The starting design is a 72-residue minibinder that lays its first helix against a phage tail assembly protein from Salinisphaera. All structures and binding effects here are computed estimates, untested by experiment.

Target sequence: MEQVNDVTVRFERDEEIDREQLKVALPATIVVGLISPKEFGGERRTELTFEEATGEHIEKINKAGNERAQHEVAMRVIGECCGLGPNEVKALGGRDIARLSDVLGYFLGSESAPTDSAGR

Starting design: FNFFAFGFFMFMAQEDIEENGEPEDFTEQDFREAFPHALPRYIEMYREFLAAVQNGDEARIDELFKEVAKEQ

This is the structural model for those sequences.
């Protein structure tokens, strides 16, 4: 038995988000170490736990009327998946925002994607 | 290259500039660090985007969001 359901994948603060690793491991939870730690609610956060986006989250993003609206909705979805409000998401560093967007992209494309590296 | 993340970075940069008058956490250098594999033309697009936001060129801003969306 090699496949593990409910696997958690961790990316340290110095690691790029590896979407090929995610497509193989298929985690429902991803821990992202922050390049720029922040204080939220009186607690210093050095990492975020990104829980799986729901079908409702995906639907809201897909229903947005234009690309800018999609990103506004996506910001709120990222916040819900990480337990952050919109202002806390806006306070994250740009490099960490890009990394969280990669994680969201993984969840948005979670249909039965190929699991091997030859996906061409 | 993750064009959704590119568009998201642009959205956040616009919010940052509108609030602060200049990009503080979404500079061109921040873009280069966030997207280390970006082709030179995407870096140029981002530079142009920052200028458009700072100049209040709404038509160009909208055009650049659409251009990034086409790459998806």
């Amino acid at each position: 038995m090699e496949q593990v359901n409910d696997v958690t994948v961790r990316f340290e603060r110095d690691e790029e988000i590896d979407r090929e690793q995610l497509k193989v491991a298929l985690p429902a939870t991803i821990v992202v170490g922050l390049i720029s730690p922040k204080e939220f609610g009186g607690e210093r956060r050095t990492e975020l736990t990104f829980e799986e986006a729901t079908g409702e989250h995906i639907e809201k993003i897909n229903k947005a009327g234009n690309e800018r609206a999609q990103h506004e909705v996506a910001m709120r979805v990222i916040g819900e998946c990480c337990g952050l409000g919109p202002n806390e998401v806006k306070a994250l560093g740009g490099r960490d925002i890009a990394r969280l967007s990669d994680v969201l992209g993984y969840f948005l494309g979670s249909e039965s994607a190929p699991t091997d590296s030859a996906g061409r | 290259f993750n064009f959704f993340a590119f568009g998201f970075f642009m959205f956040m940069a616009q919010e940052d500039i509108e609030e602060n008058g200049e990009p503080e956490d979404f500079t061109e250098q921040d873009f280069r660090e966030a997207f280390p594999h970006a082709l030179p033309r995407y870096i140029e697009m981002y530079r142009e985007f920052l200028a458009a936001v700072q100049n209040g060129d709404e038509a160009r801003i909208d055009e650049l969001f659409k251009e990034v969306a086409k790459e998806q």

The binder's Phe4, Phe8, Phe11 and Met12 cover a largely hydrophobic patch that includes the target's His71, Met75, Ile78 and Ile97. Around it, the binder's Glu15 pairs with the target's Arg68 and Lys90, and its Glu33 with the target's Arg95.

The first trial changes the binder's His37 to Lys, and predicted binding holds steady. This loop residue trades a hydrogen bond to the target's Glu16 for a salt bridge, while the binder's Glu33 loses its bridge to the target's Arg95. The changes may cancel, and we keep the starting design.

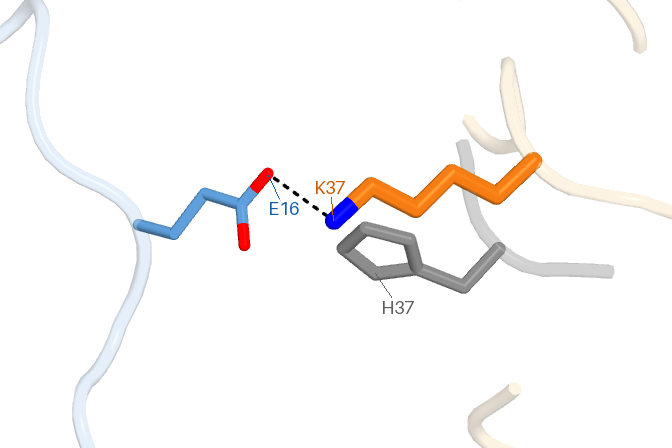
His37 to Lys beside the target's Glu16, with the old side chain gray, the new one orange and the target blue. Each close-up shows one of several predicted models, with close polar atoms joined by dashes; some don't hold up in repeat predictions, and the text doesn't count them.

Ala51 to Glu, in the binder's third helix, is likely neutral for binding. Neither side chain makes lasting contact with the target. The binder's Glu58 and Asp62 gain salt bridges to the target's Arg68 without evident benefit, and the mutation is set aside.

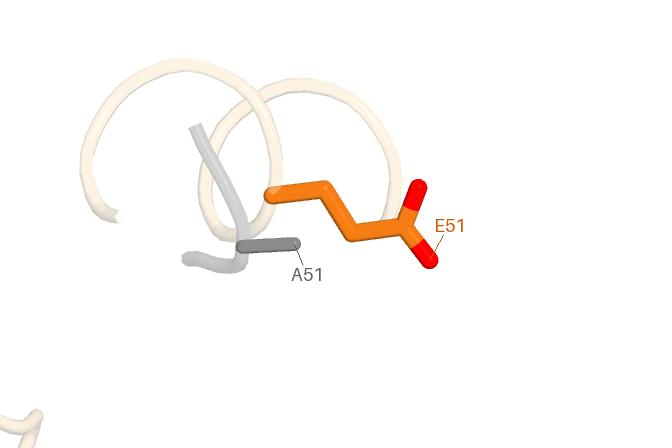
Ala51 to Glu, with no target residue near enough to draw.

Phe65 to Leu, in the fourth helix, is a probable impairment. The phenylalanine only grazes the target's Glu67 and Arg68, yet with leucine the model cannot place the binder reliably. Such light contact does not explain the loss, and Phe65 stays.

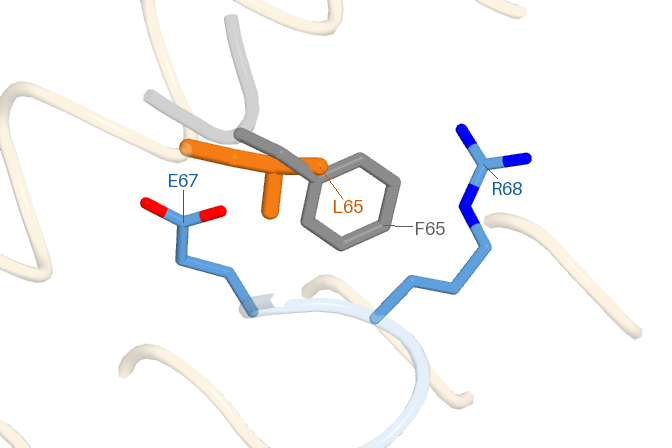
Phe65 to Leu near the target's Glu67 and Arg68.

Phe8 to Trp leaves the binder weaker in the prediction. Phe8 sits in the first helix among the target's His71, Met75, Ile78 and Ile97, and no dependable pose emerges with tryptophan. The double ring may be too bulky for this pocket, and we drop it.

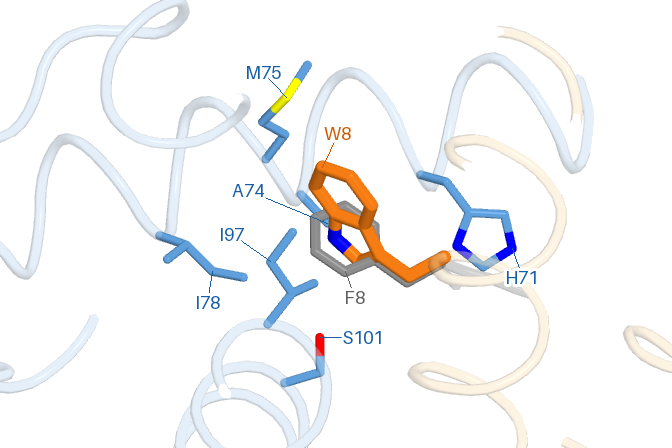
Phe8 to Trp among the target's His71, Met75, Ile78 and Ile97.

The Phe8 to Leu mutation boosts predicted affinity. Leucine keeps contact with the target's His71, Met75 and Ile97 but no longer reaches Ile78. The binder's Phe4 gains the target's Gln70 while losing Leu104 and a backbone hydrogen bond to His71. A smaller hydrophobic side chain may let the helix settle differently. This becomes the best design so far.

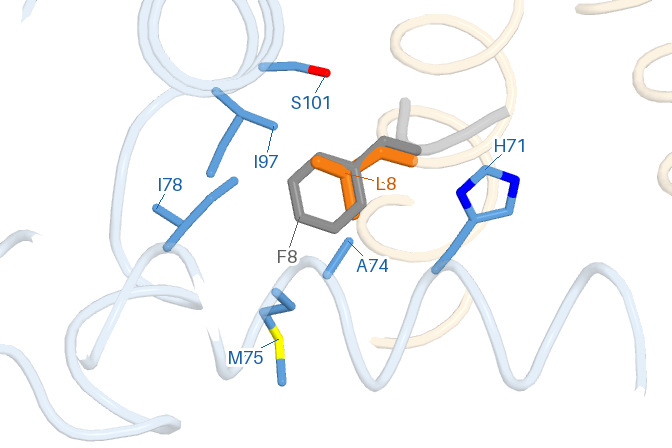
Phe8 to Leu with the target's His71, Met75, Ile78 and Ile97.

Following Asn2 to Arg, Phe9 to Thr and Phe11 to His together, the target is expected to be bound far worse than by the best design so far. The binder's Asn2 had hydrogen bonded to the target's Asp102, Phe9 had covered Gly94, and Phe11 had rested against Arg68, His71, Glu72 and Met75. The placement is now uncertain. Lost hydrophobic surface is a plausible cause, though no single mutation can be blamed, and none is kept.

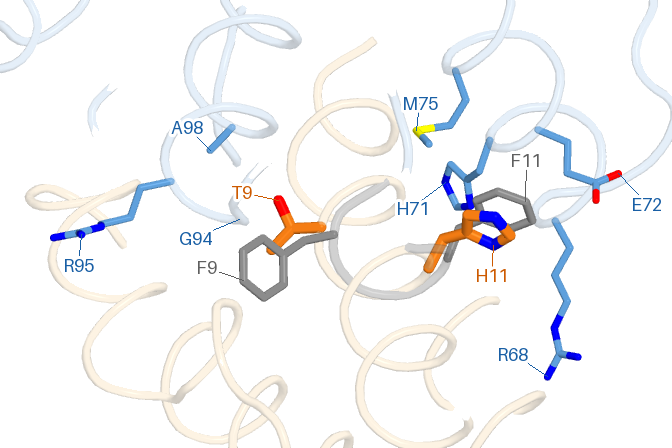
Phe11 to His and Phe9 to Thr, with target residues including His71, Met75 and Gly94.

If we introduce Ala5 to Lys in the first helix, we see much tighter predicted binding. Alanine hardly reaches the target's Ala98 and Ser101. Lysine lays its hydrocarbon stem against Ala98 and forms a salt bridge with Asp102, a good match for a small nonpolar residue beside an acid. That apparently outweighs losing the binder's Asn2 hydrogen bond and some packing by its Phe26 and Phe35. Lys5 joins Leu8 in the best design so far.

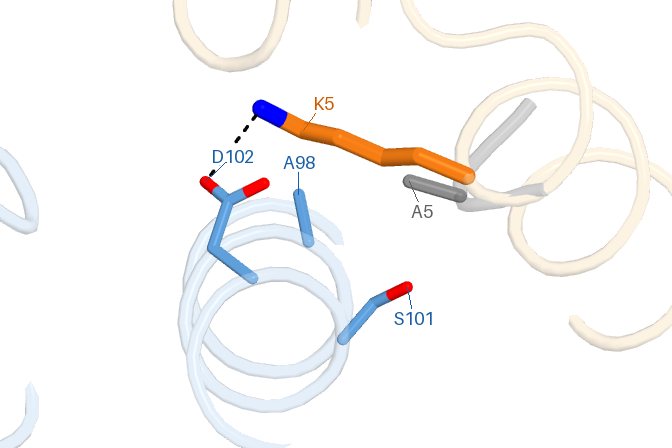
Ala5 to Lys beside the target's Ala98, Ser101 and Asp102.

Ala69 to Met, in the fourth helix, is likely detrimental to binding. Both side chains touch the target's Glu67, so the contacts offer no clear explanation. A longer greasy chain may have little to gain beside an acid, and we keep alanine.

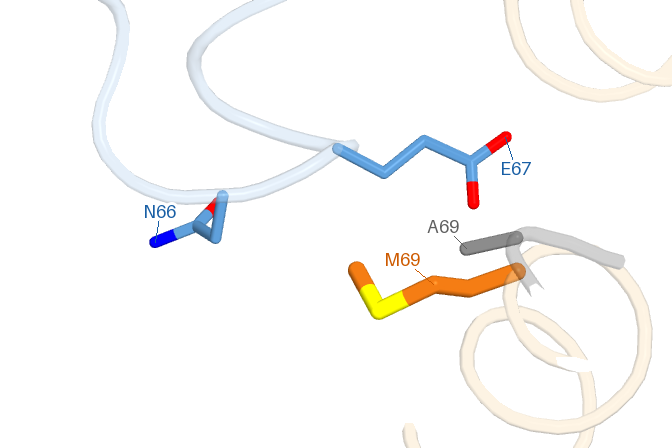
Ala69 to Met near the target's Asn66 and Glu67.

Asp25 to Gly is a probable wash. This binder loop residue gives up a salt bridge to the target's Lys38 and contact with Gly93, but retains its backbone hydrogen bond to Gly94. The side chain seems dispensable, though with no gain the best design so far is unchanged.

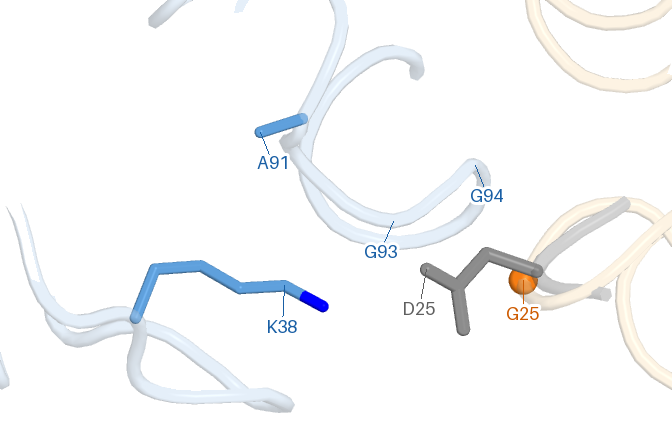
Asp25 to Gly near the target's Lys38, Gly93 and Gly94.

Leu8 to Ser leaves the binder much weaker in the model. Serine hydrogen bonds to the target's His71, but leucine's packing against His71 and Ile97 disappears, as does the contact between the binder's Met12 and the target's Val89. Hydrogen bonding appears a poor substitute for filling a hydrophobic pocket, so Leu8 stays.

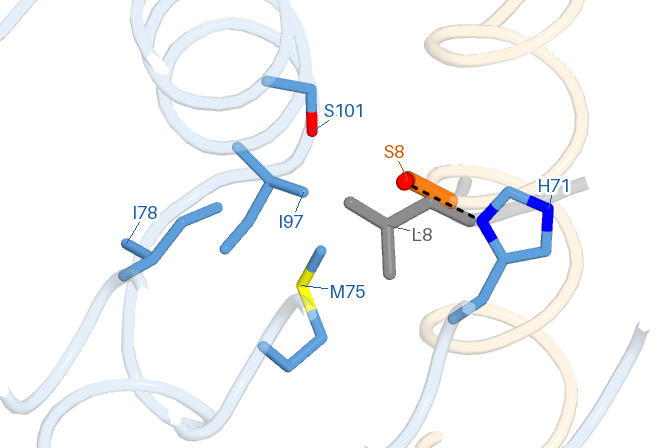
Leu8 to Ser among the target's His71, Met75, Ile78 and Ile97.

Combining Leu8 to Phe, Asp25 to Gly and Phe65 to Leu raises predicted affinity. Where leucine touched the target's His71 and Ile97, Phe8 also reaches Ala74, Met75, Ile78 and Ser101. Gly25 keeps the backbone bond to the target's Gly94, and Leu65 only brushes Arg68, which Phe65 had leaned against.

The fuller pocket is a tempting explanation, but none of these mutations can take the credit alone. Gly25 was neutral by itself, and in the starting design both Leu65 and Phe8 fared worse than their alternatives here. Their effects seem to depend on the surrounding sequence, which now includes Lys5. All three carry forward.

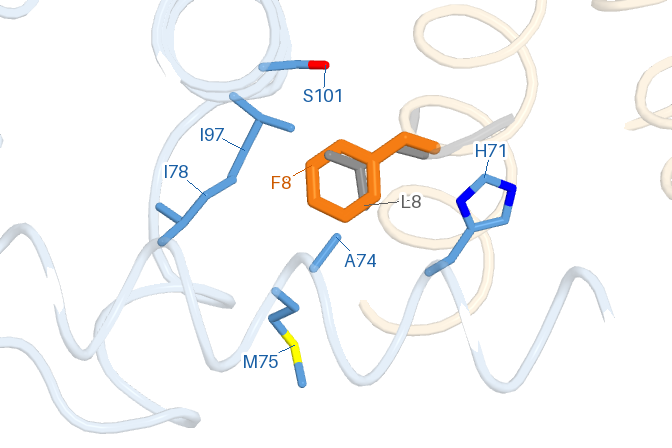
Leu8 to Phe among the target's His71, Ala74, Met75, Ile78, Ile97 and Ser101.

Following Phe11 to Tyr, the target should be bound about as well as before, by the model's estimate. Either ring lies against the target's His71 and Glu72, and the added hydroxyl finds no new partner. We keep Phe11.

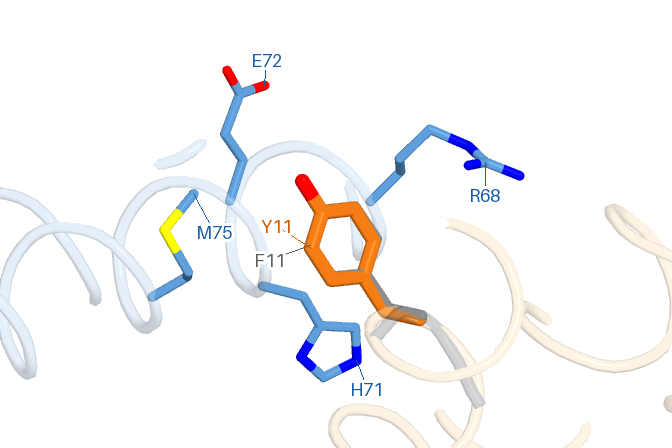
Phe11 to Tyr beside the target's Arg68, His71, Glu72 and Met75.

If we introduce Phe8 to Thr, Phe26 to Leu and Asp30 to Trp, predicted binding becomes far looser. The binder's Phe8 had filled the pocket, Phe26 had covered the target's Gly93 and Gly94, and Asp30 in the second helix had paired with Arg95. The model finds no convincing arrangement. A small polar residue at position 8 recalls the serine result, but any of the three could contribute, and all are discarded.

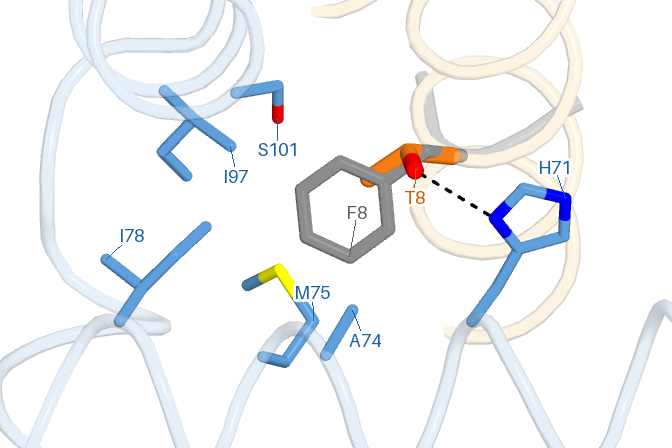
Phe8 to Thr with the target's His71, Met75, Ile78 and Ile97.

Met12 to Glu, Ala34 to Ser and Asp62 to Glu are together likely to be very detrimental to binding. The binder's Met12 had nestled among the target's Met75, Val89, Lys90 and Ile97. Ala34 had skimmed Arg95 and Ala98, and Asp62 had bridged to Arg68. No reliable pose remains. Burying a charge in place of methionine is the likeliest culprit, though it is not tested alone, and we keep none of them.

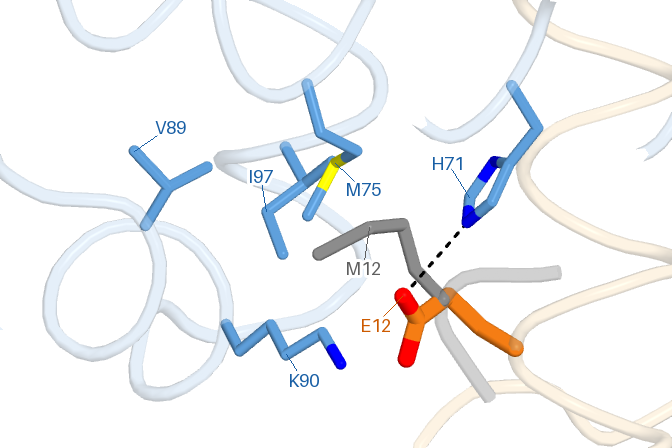
Met12 to Glu among the target's Met75, Val89, Lys90 and Ile97.

Gly7 to Ser, Phe11 to Arg and Glu15 to Gln, all in the first helix, amount to a probable large impairment. The binder's Gly7 had passed close to the target's His71, Phe11 had covered His71 and Glu72, and Glu15 had paired with Lys90. The model no longer settles on a placement. Removing a ring and an acid while adding positive charge near the target's Arg68 could explain it, and the set is dropped.

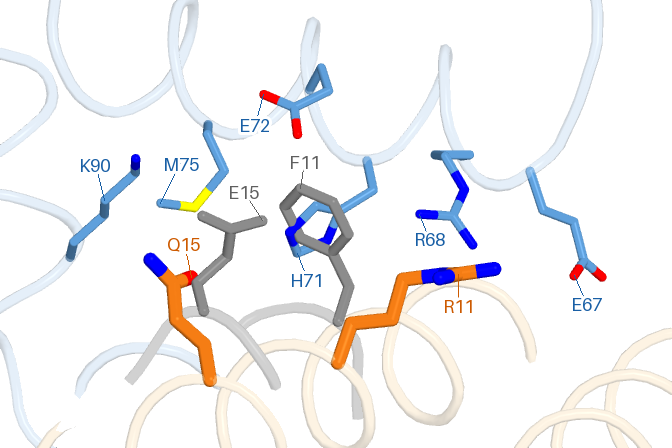
Phe11 to Arg and Glu15 to Gln near the target's Arg68, His71, Glu72 and Lys90.

Gly25 to Asn leaves the binder weaker in the prediction. Asparagine retains the backbone bond to the target's Gly94, adds a hydrogen bond to Lys38 and touches Gly93. Aspartate made similar contacts and matched glycine earlier, so the contacts do not account for the decline. Gly25 stays.

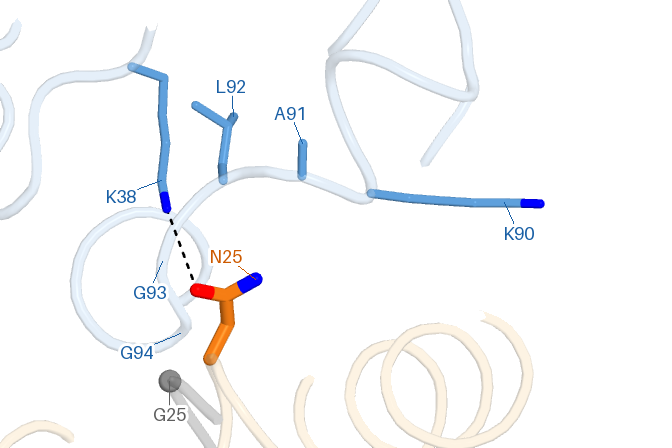
Gly25 to Asn near the target's Lys38, Gly93 and Gly94.

The best design overall differs from the start by Ala5 to Lys, Asp25 to Gly and Phe65 to Leu, with Phe8 restored. It is predicted to bind far better than the starting design, with a confidently modeled interface.

Final design: FNFFKFGFFMFMAQEDIEENGEPEGFTEQDFREAFPHALPRYIEMYREFLAAVQNGDEARIDELLKEVAKEQ

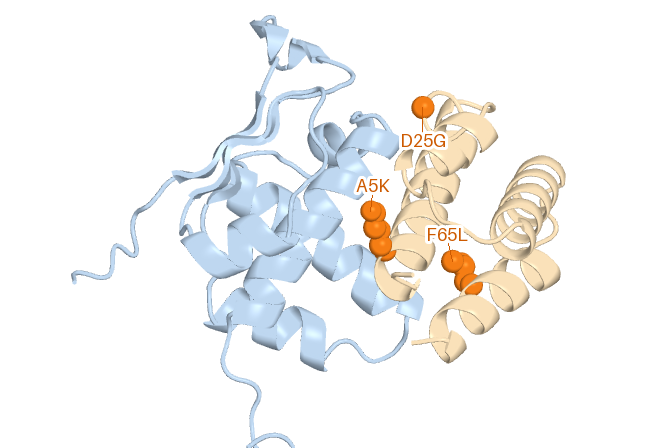
The final complex, with the target pale blue, the binder pale orange and side chains that differ from the start as orange spheres.

For this target, the predictions favor a hydrophobic helix face bordered by complementary charges. Binder position 8 needs a medium to large nonpolar side chain, Leu or Phe depending on context, for the pocket around the target's His71 and Ile97. The binder's Phe4, Met12 and a Phe or Tyr at position 11 extend that face. The clearest single gain is lysine at position 5, reaching across the target's Ala98 to Asp102.

At the rim, the final design sets its Glu15 against the target's Lys90, Asp30 and Glu33 against Arg95, and Asp62 against Arg68, though their individual worth is untested. Its loop meets the target's Gly94 through Phe26 and the backbone of position 25, where Gly or Asp serves.

The predictions argue against Trp or Ser at binder position 8, Asn at 25 and Met at 69. Every combination that puts a polar or charged residue at 8, 11 or 12 also fares badly, which suggests keeping that face hydrophobic and placing charges at its edge.